Q: The target is the surface-adhesin protein E-like domain-containing protein from Nitrosomonadales.

Target sequence: MKKLLLILILALMNTNAIAEWTAVKWDHEDGGLTLYVDHATIRKENNRVKMLSLTDFEVIEKNETDLFSSRTQNEFDCEGKKMRQLYYALYSGSMGKGKMEHSNSEHLKWMPVKSGSMEEAMWTIACGKKA

Starting binder: MGKMKAEIIEEDDEVTVKVTDDDKDDPIDLTIKVPKDKANSPHGQQLLNFAEAVYKKVEKGEINKKELKRWVRRLKHLGKLVDKL

Here is the predicted structure of the unmutated complex.
Amino acid sequence: MKKLLLILILALMNTNAIAEWTAVKWDHEDGGLTLYVDHATIRKENNRVKMLSLTDFEVIEKNETDLFSSRTQNEFDCEGKKMRQLYYALYSGSMGKGKMEHSNSEHLKWMPVKSGSMEEAMWTIACGKKA
Amino acid sequence: MGKMKAEIIEEDDEVTVKVTDDDKDDPIDLTIKVPKDKANSPHGQQLLNFAEAVYKKVEKGEINKKELKRWVRRLKHLGKLVDKL
């Protein structure tokens, strides 16, 4: 099977057909954010991995009309245990729905993945490590 | 009617997010300081991404007072989350 065909399929899924969000558990309950990843977006090239994630923001007030969520594409350095944000888009609904309020595709700086952190949970999934 | 302002000020050891509206009847005065080590976390990045969105909408005049108050509440909440880390 050709690798180019698999890359093309993942690229087509990234044009927003339908994402499959899987909730991620990690060691600390933060109480305000729920992290999801889309396993079908994992793209490995040697020591570097890209993956889409979604952050759903906890509802602060029951009658709040603007819900928020954020889609991010992150890149992981599996050997160096580092990550960086490549892209984010902020939405006015839960689960990446509603109006895209803002987006930015400027790559952020690499940051270390701390033990016991949300970024470690993401890095573990992206790099195929055991939780 | 007051004037809305938003600022994101990056310094060597911290990032400051400031959102104000000087409307005497319904003022807004939010300041969040994020140490760089906390800004280098996913929660810190979410806070700063949200702050960037607020900054841009205020700069473009694309946000009304009701929306700004909701976004400020979200910023306050994110600031508290980052402080716990």
């Amino acid at each position: 099977m050709k690798k180019l065909l698999l890359i093309l399929i993942l690229a087509l899924m990234n044009t927003n057909a339908i994402a499959e969000w899987t909730a991620v558990k990690w060691d600390h309950e933060d109480g305000g954010l729920t992290l999801y990843v889309d396993h079908a977006t994992i793209r490995k090239e040697n020591n570097r991995v890209k993956m889409l994630s979604l952050t759903d923001f906890e509802v602060i007030e029951k009658n709040e009309t603007d819900l928020f969520s954020s889609r991010t594409q992150n890149e992981f350095d599996c050997e160096g245990k580092k990550m960086r944000q490549l892209y984010y888009a902020l939405y006015s609904g839960s689960m990446g729905k509603g109006k895209m309020e803002h987006s930015n595709s400027e790559h952020l700086k690499w940051m270390p993945v701390k033990s016991g952190s949300m970024e470690e949970a993401m890095w573990t999934i992206a790099c195929g490590k055991k939780a | 009617m007051g004037k809305m302002k938003a600022e994101i000020i990056e310094e060597d050891d911290e990032v400051t997010v400031k959102v104000t509206d000087d409307d005497k009847d319904d003022p807004i005065d939010l300041t969040i300081k994020v140490p760089k080590d906390k800004a280098n976390s996913p929660h810190g990045q979410q806070l700063l991404n949200f702050a960037e969105a607020v900054y841009k909408k205020v700069e473009k005049g694309e946000i009304n007072k009701k929306e700004l108050k909701r976004w400020v509440r979200r910023l306050k909440h994110l600031g508290k989350l980052v402080d716990k880390l």

A: All structures and binding effects discussed here are model predictions, not experimental findings.

Q: The first design makes the swap E52R in the binder's first helix, where the glutamate hydrogen-bonds to target Y88, H102 and N104. What happens?

A: The swap is expected to hurt, so the starting binder remains the current lead. Arginine loses those bonds and only grazes target Y88 and L108. The site probably suits a hydrogen-bond acceptor, and arginine offers donors on a longer chain.

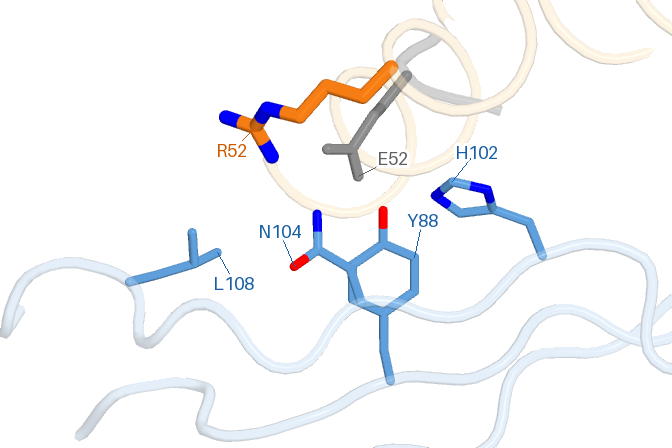
Binder swap E52R, with the old side chain gray, the new one orange, and target Y88, H102, N104 and L108 blue. Here and below, any dashes link polar atoms that lie close in one sampled model; the discussion ignores those that don't recur across predictions.

Q: In the same helix, binder N49 hydrogen-bonds to target Q85 and lies against Y88, with which it shares a backbone hydrogen bond. What about N49W?

A: This design is expected to be a weaker binder than the current lead. Tryptophan touches target Q85, Y88 and L90, but the hydrogen bonds disappear, the binder shifts, and its E52 loses target N104. The large ring seems to disrupt a close polar fit.

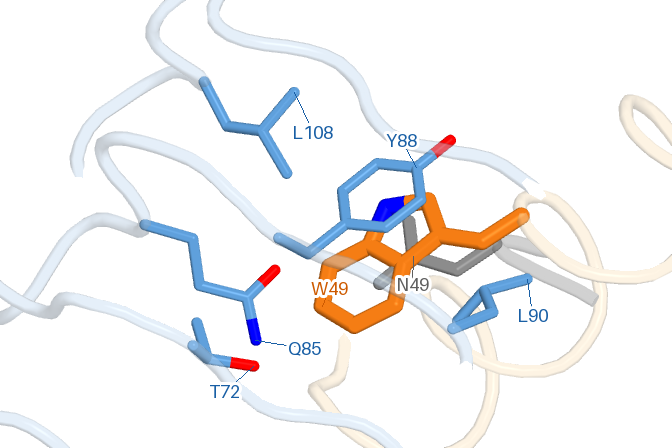
Binder swap N49W beside target Q85, Y88 and L90.

Q: Binder A53, a turn further along, rests against target H102. How does A53F fare?

A: It is predicted to be harmful. The ring reaches target E101 as well as H102, but binder K56 and K57 lose their contacts with those residues. The added bulk may crowd its neighbours away.

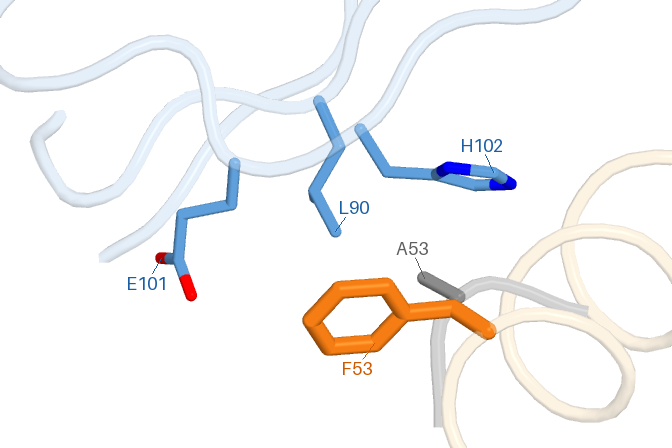
Binder swap A53F near target L90, E101 and H102.

Q: In the second helix, binder R70 forms a salt bridge with target D66. What does R70K do?

A: It is expected to enhance affinity greatly, and this design becomes the current lead. Lysine still touches target D66, though without the salt bridge. Binder R74 now pairs with D66, binder H77 hydrogen-bonds to the backbone of target G32, and binder P42 reaches target M122, while some other contacts drop away. A smaller cation may let the helix settle better. The R74 pairing alone is unlikely to explain it, since the earlier swaps produce that too.

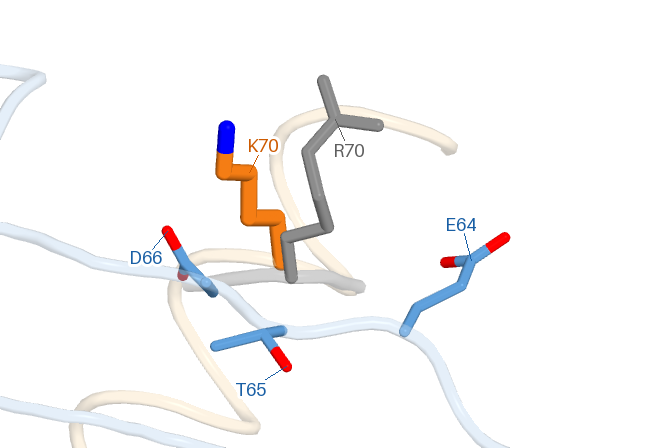
Binder swap R70K beside target E64, T65 and D66.

Q: Further along that helix, binder L81 lies against target G32, L33 and F57. What comes of L81F?

A: By the model, it is less likely to bind than the current lead. Phenylalanine leaves target L33 and F57 and sits along the loop at D30, G31 and G32. It probably gives up the hydrophobic fit that leucine finds.

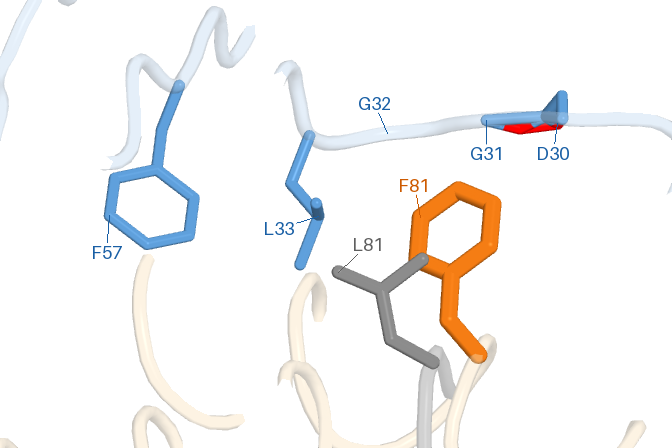
Binder swap L81F with target D30, G31, G32, L33 and F57.

Q: Binder F50, in the first helix, sits among target F57, F68, S70 and L90. And F50Q?

A: The swap is predicted to be harmless but brings no gain, so the current lead keeps phenylalanine. Glutamine retains target F68 and L90 and loses F57 and S70. The contacts don't explain why this largely hydrophobic patch tolerates it.

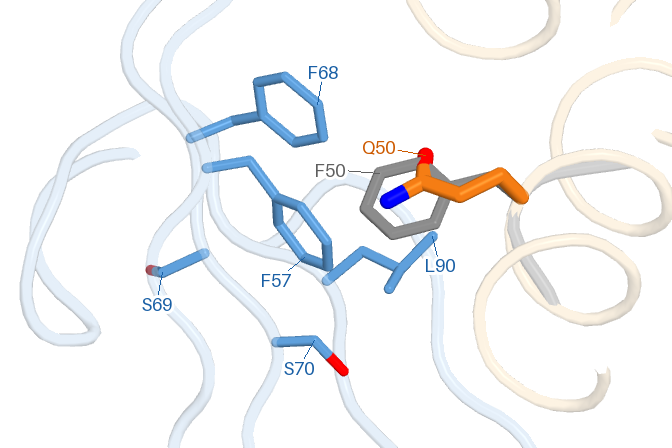
Binder swap F50Q among target F57, F68, S70 and L90.

Q: Binder K70 touches target D66. What is the prediction for K70L?

A: Expect a much weaker binder. Leucine still touches target D66, and binder R73 even gains a salt bridge to target E61. The likely cost is replacing a positive charge with a hydrophobic group beside an acidic surface. Charge cannot be everything, though, because lysine and arginine also differ here.

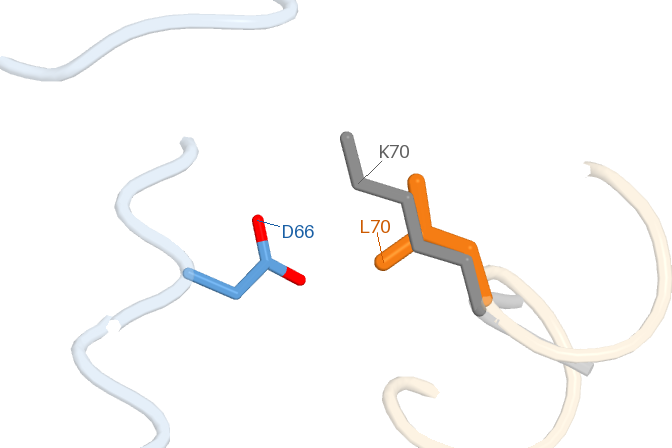
Binder swap K70L next to target D66.

Q: A turn away, binder R74 forms salt bridges with target D66 and E101 and leans on F68. How about R74K?

A: That is expected to reduce affinity sharply. Lysine keeps target D66 and F68 but loses E101, and binder K70 also parts from D66. Arginine's long, forked side chain can probably span the acids in a way that lysine's amine cannot.

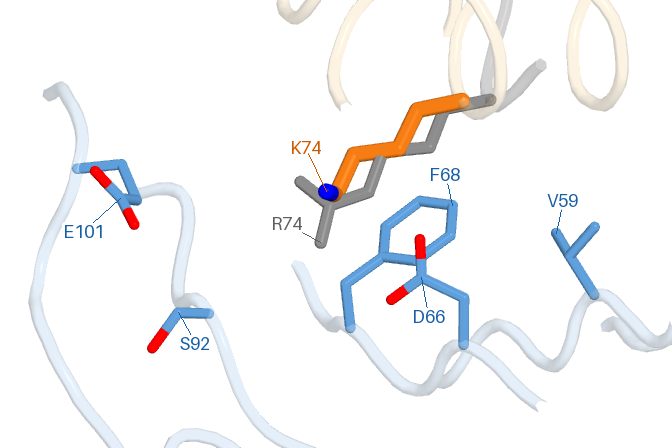
Binder swap R74K with target D66, F68 and E101.

Q: Back at binder N49, with its hydrogen bonds to target Q85 and Y88, what does N49R do?

A: It is expected to hurt badly. Arginine hydrogen-bonds to target T72 and Q85, but the backbone bond with Y88 goes. Binder P42 also loses target M122, and binder H43 loses target M118. Making room for the long side chain may unseat the helix.

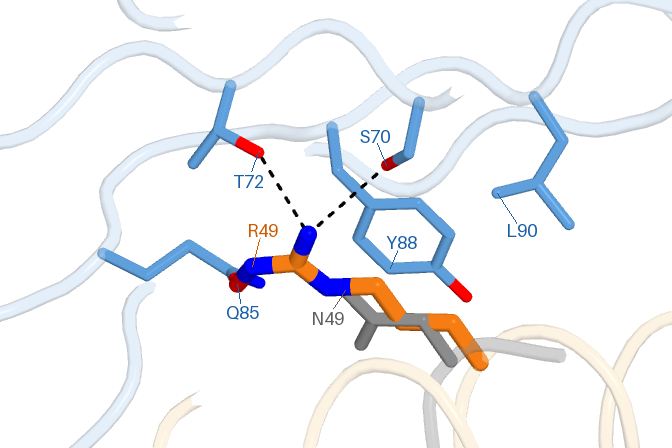
Binder swap N49R near target T72, Q85 and Y88.

Q: Binder R73, in the second helix, contacts target E61. What follows from R73I?

A: The design is less likely to bind, by the model, than the current lead. Isoleucine still meets target E61, but binder K70 loses target D66, and binder Q46 loses a hydrogen bond to target T55. Removing a positive charge near a glutamate plausibly contributes.

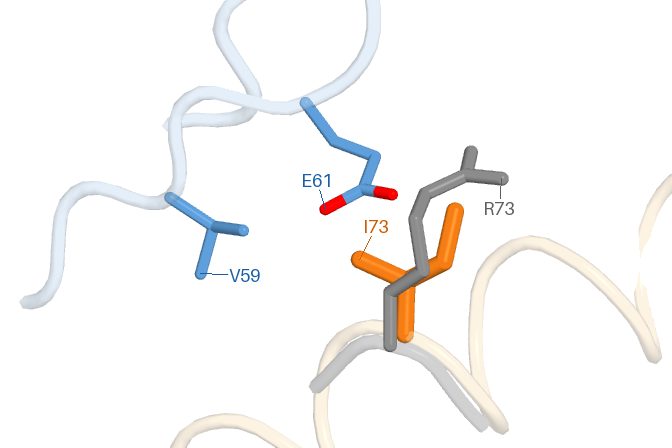
Binder swap R73I beside target V59 and E61.

Q: Early in the first helix, binder H43 touches target M118. What about H43Q?

A: This swap is predicted to be helpful, and it joins R70K in the current lead. Glutamine keeps the contact with target M118. Binder N40 gains a backbone hydrogen bond with target K114, while binder P42 loses target M122. A flexible amide in place of the ring may let the neighbouring binder loop sit more favourably.

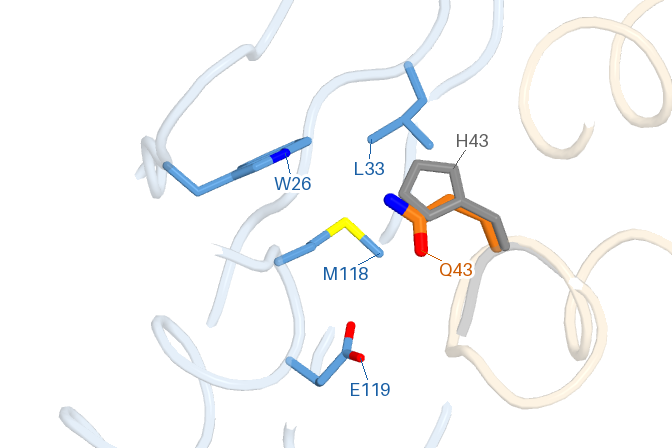
Binder swap H43Q with target W26, L33, M118 and E119.

Q: In this lead, binder N49 still bonds to target Q85 and Y88. How does N49R fare here?

A: Again it is predicted to be very harmful. Arginine hydrogen-bonds to target S70, T72 and Q85, yet gives up the backbone bond with Y88. Binder D37 and N40 also lose their backbone bonds with target K114. New side-chain bonds apparently cannot make up for the fit that asparagine allows.

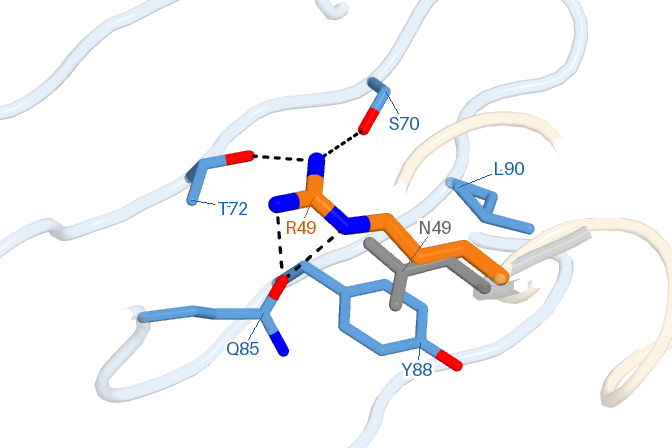
Binder swap N49R among target S70, T72, Q85 and Y88.

Q: Binder A53 still rests against target H102. What does A53V change?

A: It is expected to reduce affinity relative to the current lead. Valine keeps that contact, but binder N49 loses its hydrogen bond to target Q85. The backbone bonds with target K114 go too, although binder D37 gains a salt bridge there. Together with A53F, this suggests there is little room beyond a methyl group.

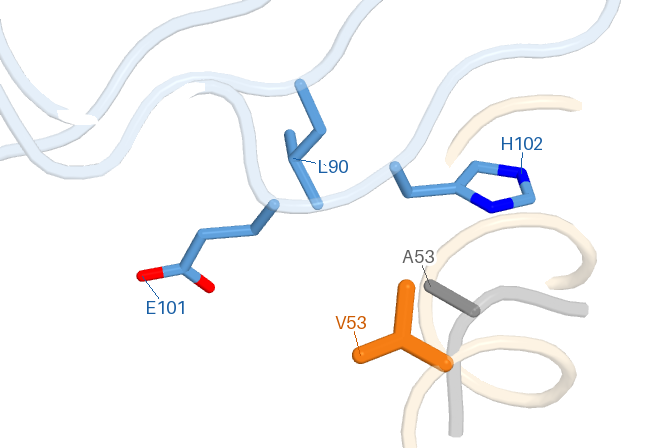
Binder swap A53V near target L90, E101 and H102.

Q: Binder Q45, in the first helix, lies against target Q85 and L108. What happens with Q45L?

A: It is expected neither to help nor to hurt, and the current lead stays. Leucine keeps target L108 and trades Q85 for M111, while binder P42 trades target M83 for M122. These exchanges may simply cancel.

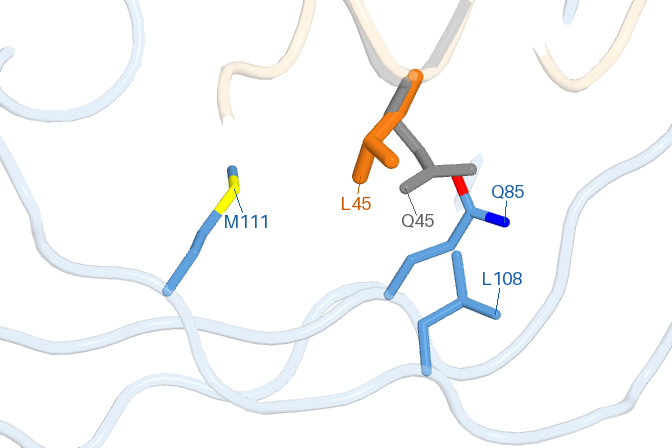
Binder swap Q45L with target Q85, L108 and M111.

Q: And Q45M, replacing that same glutamine beside target Q85 and L108?

A: By the model, this design is about as likely to bind, and it is not carried forward. Methionine only brushes those residues, which suggests that the position contributes little.

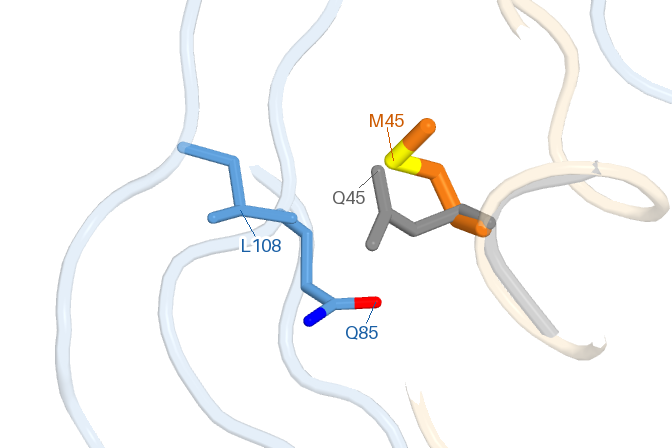
Binder swap Q45M beside target Q85 and L108.

Q: In the loop before the first helix, binder N40 touches target M111 and shares a backbone hydrogen bond with K114. What about N40Y?

A: Predicted affinity is essentially unchanged, so asparagine stays. Tyrosine keeps target M111 and loses the bond with K114. That bond therefore looks dispensable, and it may not be what explains H43Q.

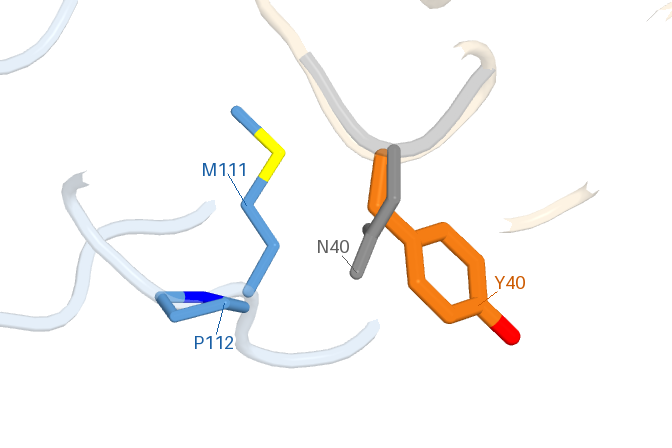
Binder swap N40Y next to target M111 and P112.

Q: Which design is best overall?

A: The one carrying R70K and H43Q. It is expected to be a much stronger binder than the starting design, and its interface is predicted with confidence.

Final binder: MGKMKAEIIEEDDEVTVKVTDDDKDDPIDLTIKVPKDKANSPQGQQLLNFAEAVYKKVEKGEINKKELKKWVRRLKHLGKLVDKL

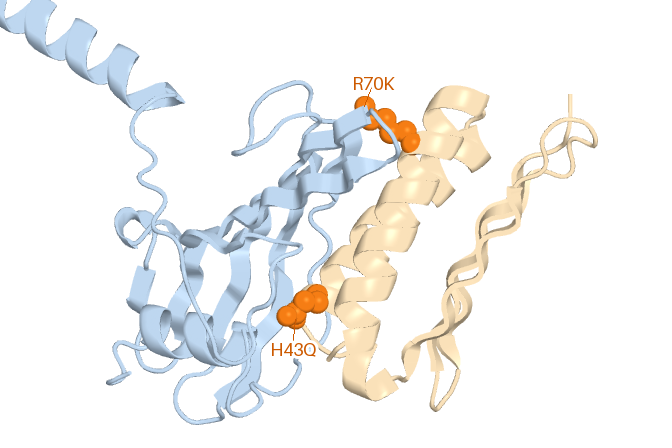
The final complex, with the target pale blue, the binder pale orange, and the side chains from R70K and H43Q as orange spheres.

Q: What does this target want from a binder?

A: Along the binder's first helix, the predictions favour a compact, polar fit. That means asparagine at 49 for target Q85 and Y88, glutamate at 52 for target Y88 and N104, alanine at 53 against target H102, and glutamine over histidine at 43 beside target M118.

Along the second helix, they favour particular positive side chains facing the target's acids: lysine at 70 beside D66, arginine at 73 beside E61, and arginine at 74 spanning D66 and E101. Leucine at binder position 81 suits target L33 and F57.

Binder positions 40, 45 and 50 tolerate the swaps tried, without gain. The predictions argue against larger residues at 49 and 53, phenylalanine at 81, a reversed charge at 52, hydrophobic residues at 70 and 73, and lysine at 74.